Nanobody substitutions against ribosomal protein eL13

The target is the large ribosomal subunit protein eL13 from Sulfurisphaera tokodaii.

Target sequence: MVEPIVKRPHYRFEIRKKDTKIGKGFSLKELKESGFSVQEAKKLRVRIDKRRKTSYPENVEVLKKLKEQLQQKKQAQ

Starting nanobody, numbered sequentially along the chain: QVQLVESGGALVQPGGSLRLSCAASGRTSDIAYMRWYRQAPGKEREWVAYISWSHGIRLYEDSVKGRFTISRDDARNTVYLQMNSLKPEDTAVYYCAANVLRNYRLYDYWGQGTQVTVSS

Co-folded model of the target and the binder:
């Protein structure tokens, strides 16, 4: 399943250091900003991390792309 | 599945300008975002700029803010890096990277790089 990135706040866009790791899930803020409800995310088995309050633009963009791809599959039916 | 080809690297004098291109081909509709990186001799690869595919967010590493601009041409599936006020420390091989969402997985695709040299 799609995996979010998780970075320490001081190094969010400093990719010179290898401190990026796969997080436990997308934040609720990332879901809201991408137009996903919690119910939609659970149906798609998208991992949610309710404790993380950050929103990374990479994660929001991935969720938006996922939603777009699912809508395209419905239209192709 | 996605192929990336960088171009536009050259030798320029300090204070000069260059425009790099990253042409994407293949299944480009699955791209979520694209980035520029650079690697100078003897140094680690570092992130330079980011552009989101759907909502147009553009982000820059601090040392290039105000000098570099990332942009996108949807019709040509090409991302640009406009580099102004170039300094010798900008000398590096510049790479573009695309993050592609396919089959519920996120894949990284990289170009082969283009050399930028800033020297008097």
């Amino acid at each position: 399943m799609v995996e979010p990135i998780v970075k320490r706040p001081h190094y969010r866009f400093e990719i010179r250091k290898k401190d990026t790791k796969i997080g436990k899930g997308f934040s609720l803020k990332e879901l809201k900003e991408s137009g996903f409800s919690v119910q939609e995310a659970k149906k798609l088995r998208v991992r949610i991390d309710k404790r993380r309050k950050t929103s990374y633009p990479e994660n929001v963009e991935v969720l938006k792309k996922l939603k777009e791809q699912l809508q395209q599959k419905k239209q192709a039916q | 599945q996605v192929q990336l080809v960088e171009s536009g690297g050259a030798l320029v004098q300090p204070g000069g300008s260059l425009r790099l291109s990253c042409a994407a081909s293949g299944r480009t509709s699955d791209i979520a975002y694209m980035r520029w990186y650079r690697q100078a001799p003897g140094k680690e690869r570092e992130w330079v700029a980011y552009i989101s595919w759907s909502h147009g967010i553009r982000l820059y590493e601090d040392s290039v803010k105000g000098r570099f601009t990332i942009s996108r041409d949807d019709a040509r599936n090409t991302v640009y890096l406009q580099m102004n006020s170039l300094k010798p420390e900008d000398t590096a091989v510049y790479y573009c990277a695309a993050n592609v969402l396919r089959n519920y997985r996120l894949y990284d695709y990289w170009g082969q790089g283009t050399q930028v040299t800033v020297s008097s």

All structures here are computer models, and every effect on binding is predicted from them, not measured.

Problem 1. S54V replaces a small polar side chain in the nanobody's CDR2 with a branched, nonpolar one. How does this mutant compare with the start?

Solution. The two are about level by the score, so the start remains the running best. Valine keeps the backbone hydrogen bond to target E61 but trades serine's side-chain bond for packing against target E61, K64 and K65. The trade may be roughly even, although the binder also shifts and changes contacts elsewhere.

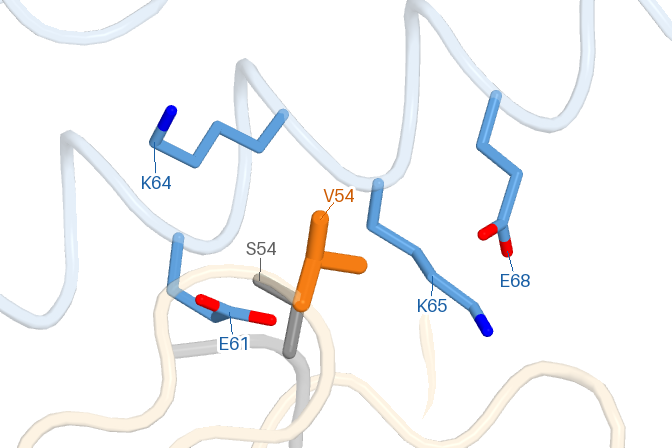
S54V beside target E61, K64, K65 and E68, with the old side chain in gray, the new one in orange and target residues in blue. Only one of the repeated predictions is pictured each time, with dashes for its possible hydrogen bonds; some don't hold up in repeat predictions, and the text doesn't count them.

Problem 2. What happens when W53F puts a smaller aromatic ring in CDR2?

Solution. The mutant underperforms in silico and is set aside. W53 hydrogen-bonds to target E61 through its backbone, which phenylalanine could also do in principle. The mutant cannot be placed reliably on the target, so the cause of the loss stays open.

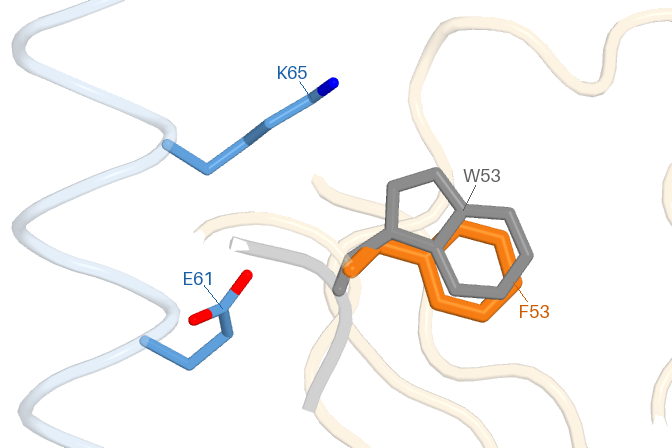
W53F with target E61 and K65.

Problem 3. In CDR3, L101Y exchanges leucine for tyrosine. What is the effect?

Solution. It is computed to be unfavorable, and L101 stays. The leucine nestles among target V2, K65, L66 and Q69, and its backbone hydrogen-bonds to Q69. A bulkier ring may fit this spot less well, but there is no trustworthy model of the mutant complex to confirm that.

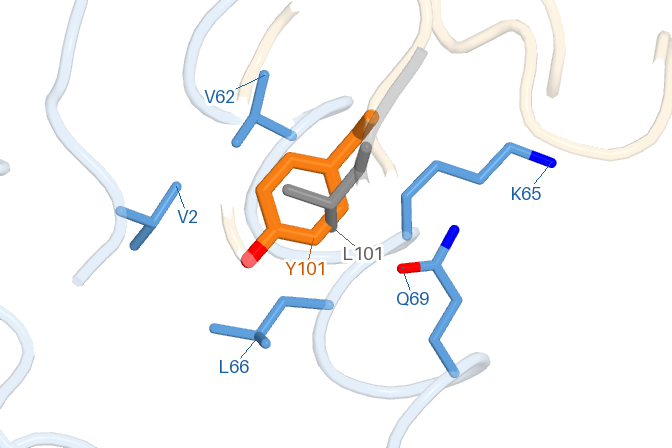
L101Y among target V2, V62, K65, L66 and Q69.

Problem 4. H55S swaps a CDR2 histidine for serine. How does it fare?

Solution. This is a predicted gain, and the mutant becomes the running best. Histidine only grazes target E61 and K64, whereas serine hydrogen-bonds to both and adds a backbone bond to E61. Its small size probably lets the loop approach these charged helix residues. Elsewhere, binder R35 gains a salt bridge to target E58, while binder W47 and L59 lose contact with target F13.

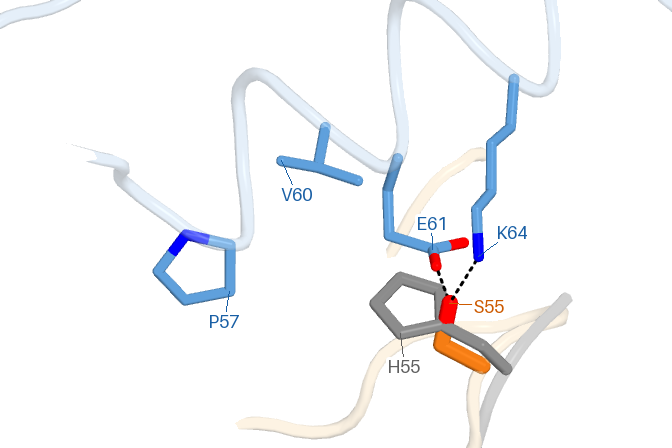
H55S near target P57, V60, E61 and K64.

Problem 5. S29Q/Y50L/S55K combines one substitution in CDR1 with two in CDR2. Where does it stand against the running best?

Solution. It is far inferior by the score, and none of the three is kept. In the running best, the S29 backbone bonds to target K65, and S55 bonds to target E61 and K64. Binder Y50 lies against target P57 and E58 and bonds to the backbone of P57. Leucine lacks tyrosine's ring and hydroxyl, and a lysine at 55 could repel target K64. Both are only possible causes, since the substitutions come together and yield no dependable binding geometry.

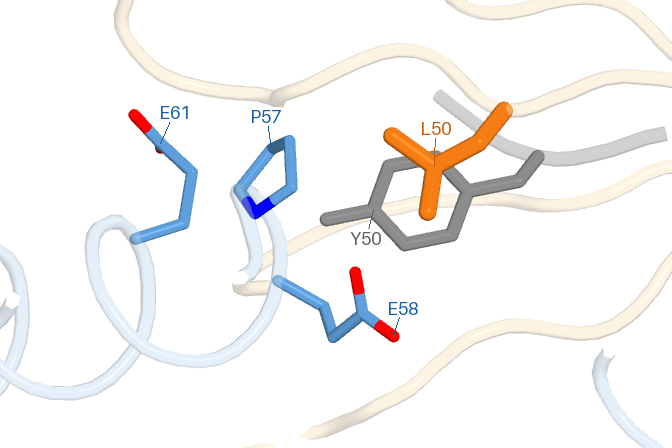
Y50L beside target P57, E58 and E61.

Problem 6. A32V/S52G/W53F enlarges a CDR1 side chain and trims two CDR2 residues. What is the result?

Solution. The mutant outperforms the running best in silico, and all three substitutions carry forward. Where A32 meets only target V62, valine reaches E61, V62 and K65. Binder G52 gives up most of serine's contact with target E61, but F53 makes a backbone bond to that glutamate, which W53 by this stage hardly reaches. Binder I31 loses its backbone bond to target K65. No single substitution can take the credit, and the earlier loss with W53F alone suggests that its effect depends on its neighbors or is outweighed here.

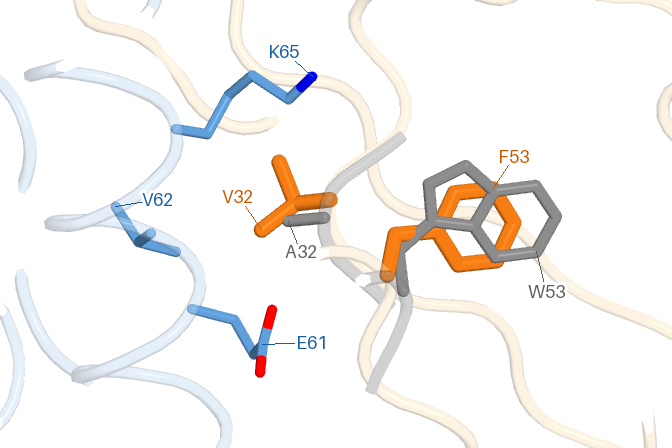
A32V and W53F with target E61, V62 and K65.

Problem 7. How does S54V do in CDR2 of the present running best?

Solution. Here it is computed to be favorable, and it is kept. The backbone bond to target E61 and the packing against K64 persist, while a hydrogen bond to target E68 gives way to contact with K65. Valine plausibly suits the nonpolar stems of these two lysines. In the starting design the same substitution costs a side-chain bond to E61 and shifts the binder, which may be why it brings no gain there.

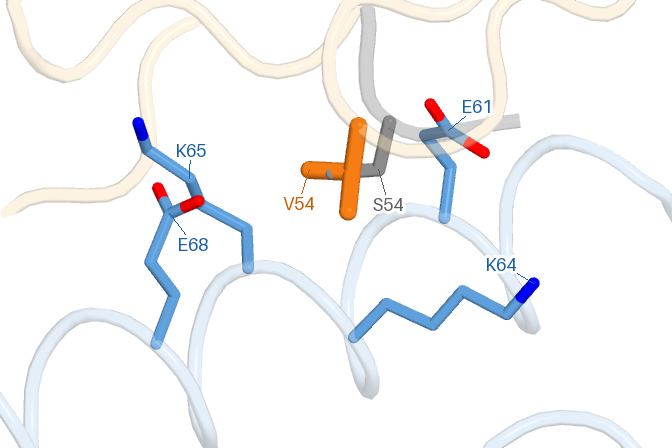
S54V beside target E61, K64, K65 and E68.

Problem 8. V32A returns a CDR1 position to alanine. Does the prediction change?

Solution. It changes very little, and the running best retains V32. Alanine still touches target K65 but no longer E61 or V62. In possible compensation, binder Y33 picks up target V62, and binder I31 regains its backbone bond to K65.

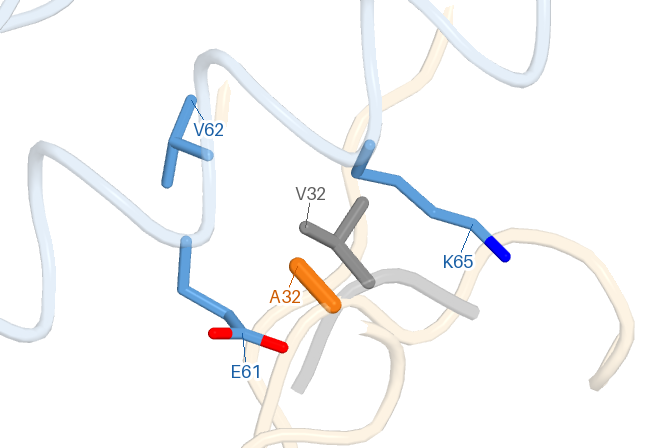
V32A with target E61, V62 and K65.

Problem 9. L101Q places a polar amide in CDR3. How does this mutant compare?

Solution. The predicted loss is large, so leucine is retained. L101 rests against target V62, K65, L66 and Q69. Glutamine hydrogen-bonds to Q69 but packs only against target V2. The binder shifts, and its D30 and Y104 lose their contacts with target Q69 and L66, respectively. A polar group seems a poor match for this largely hydrophobic patch.

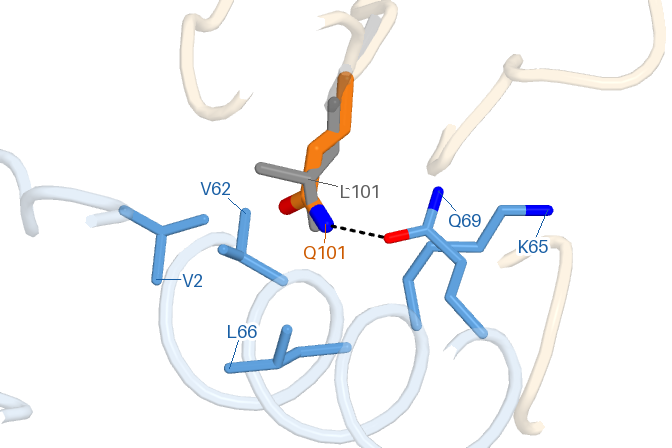
L101Q among target V2, V62, K65, L66 and Q69.

Problem 10. S29Q/S55N/L101Y alters one residue in each CDR. What follows?

Solution. The mutant underperforms badly in silico and is dropped. Locally, much survives: Q29 keeps the backbone bond to target K65, N55 keeps the bonds to target E61, and Y101 still lies against target V62, K65 and L66. However, the binder moves, separating its V54, L59 and L106 from target K65, P57 and V62, respectively. L101Y is a reasonable suspect because it is also unfavorable alone, though the other two may contribute.

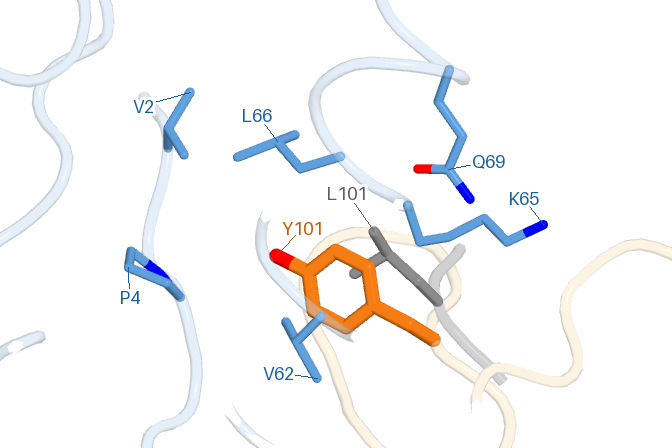
L101Y among target V2, P4, V62, K65, L66 and Q69.

Problem 11. What comes of removing a hydroxyl from CDR1 with Y33F?

Solution. The substitution is computed to be about neutral, and Y33 stays. Either ring sits against target E58 and E61, which suggests that the hydroxyl adds little. The binder shifts and brings its R35 to target Y11 and R12, with no net benefit.

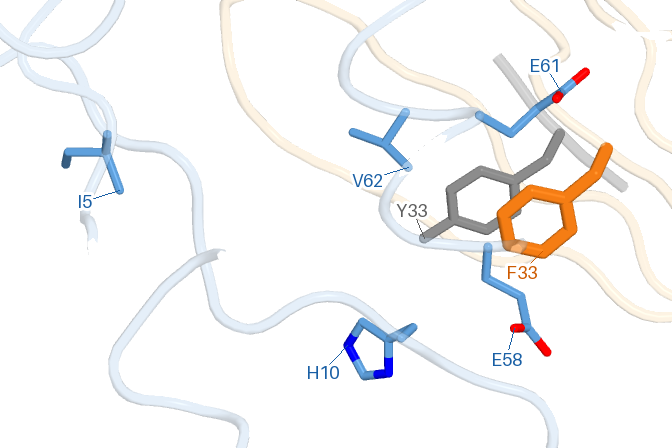
Y33F near target I5, H10, E58, E61 and V62.

Problem 12. D108E lengthens an acidic CDR3 side chain by one carbon. How does it fare?

Solution. It is slightly superior by the score and becomes the running best. Neither aspartate nor glutamate makes a persistent contact with the target, so the interface offers no explanation for this small gain.

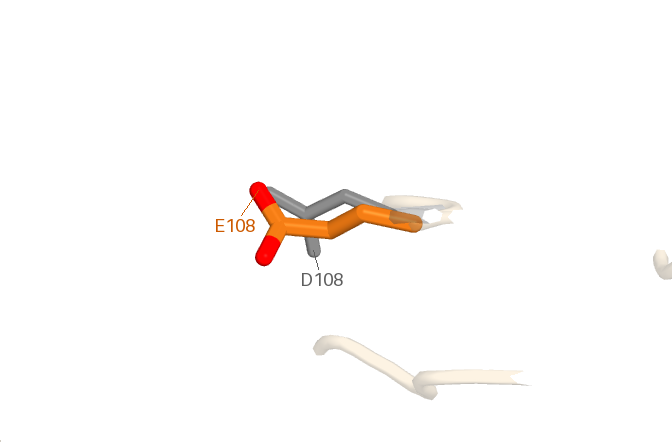
D108E, with no target residue near enough to be drawn.

Problem 13. With E108 in place, what does V32A do in CDR1?

Solution. Again there is no clear predicted gain or loss, and V32 remains. Alanine keeps only target K65, while binder I31 bonds to K65 and binder Y33 reaches target V6 and V62. Binder L101 and Y104 lose contacts with target V2. The two reversions together suggest that valine's extra packing is dispensable in these designs.

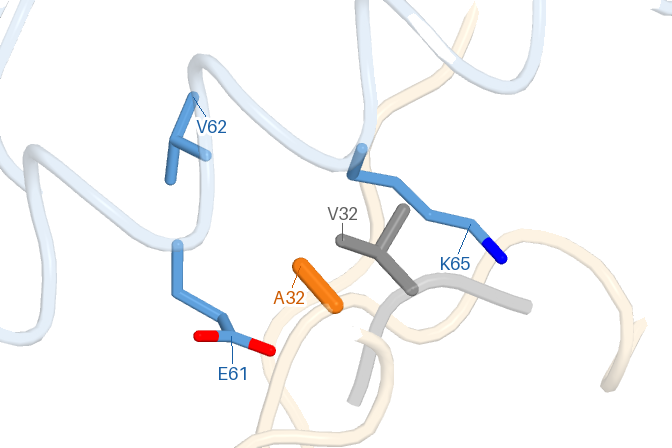
V32A beside target E61, V62 and K65.

Problem 14. I57R brings a long, positively charged side chain into CDR2. What is the outcome?

Solution. The mutant roughly ties in silico and is not adopted. Binder I57 has no lasting contact with the target, and arginine merely brushes target P57. Framework residues R38, E44 and R45 of the binder gain contacts with target K17, but these bring no predicted advantage.

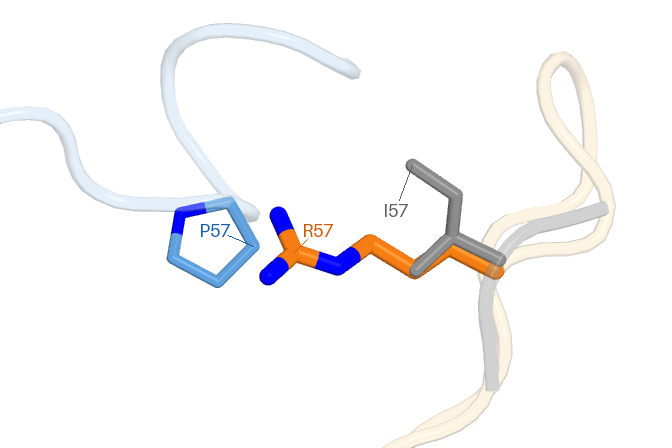
Binder substitution I57R near target P57.

The best design overall carries A32V/S52G/W53F/S54V/H55S/D108E. It is far superior to the start by the score, and its interface is modelled with confidence.

Final sequence: QVQLVESGGALVQPGGSLRLSCAASGRTSDIVYMRWYRQAPGKEREWVAYIGFVSGIRLYEDSVKGRFTISRDDARNTVYLQMNSLKPEDTAVYYCAANVLRNYRLYEYWGQGTQVTVSS

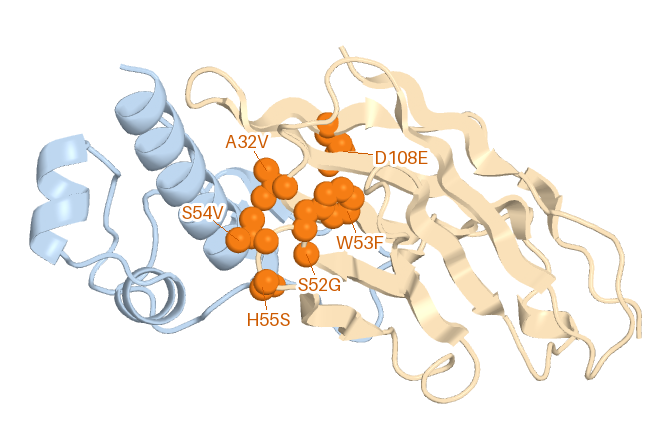
The final complex, with the target in pale blue, the binder in pale orange and side chains that differ from the start as orange spheres.

The predictions favor a binder that covers the target's helical stretch from P57 to L70 along with its N-terminus. In CDR3, they favor leucine at 101, against target V2, V62, K65, L66 and Q69. Tyrosine there is a predicted loss, and glutamine a large one. Binder Y104 and L106 extend this hydrophobic contact, and binder D30 bonds to target Q69, though none of these three is varied.

In CDR2, the backbone at 53 to 55 gathers hydrogen bonds around target E61. The favored side chains are a small polar serine at 55 and, once the surrounding substitutions are present, valine at 54 against target K64 and K65. G52 and F53 are supported only as part of a combination, and W53F alone is unfavorable in the starting design. Binder Y50, against target P57 and E58, is prudent to keep, as are S29 and S55, since the combined mutants that replace them fare much worse in silico.

There is more freedom elsewhere in the binder, with alanine or valine at 32, tyrosine or phenylalanine at 33, isoleucine or arginine at 57, and only a slight preference for glutamate at 108. What the predictions most consistently disfavor is a polar or bulky replacement for L101 and, less certainly, a side chain larger than serine at 55.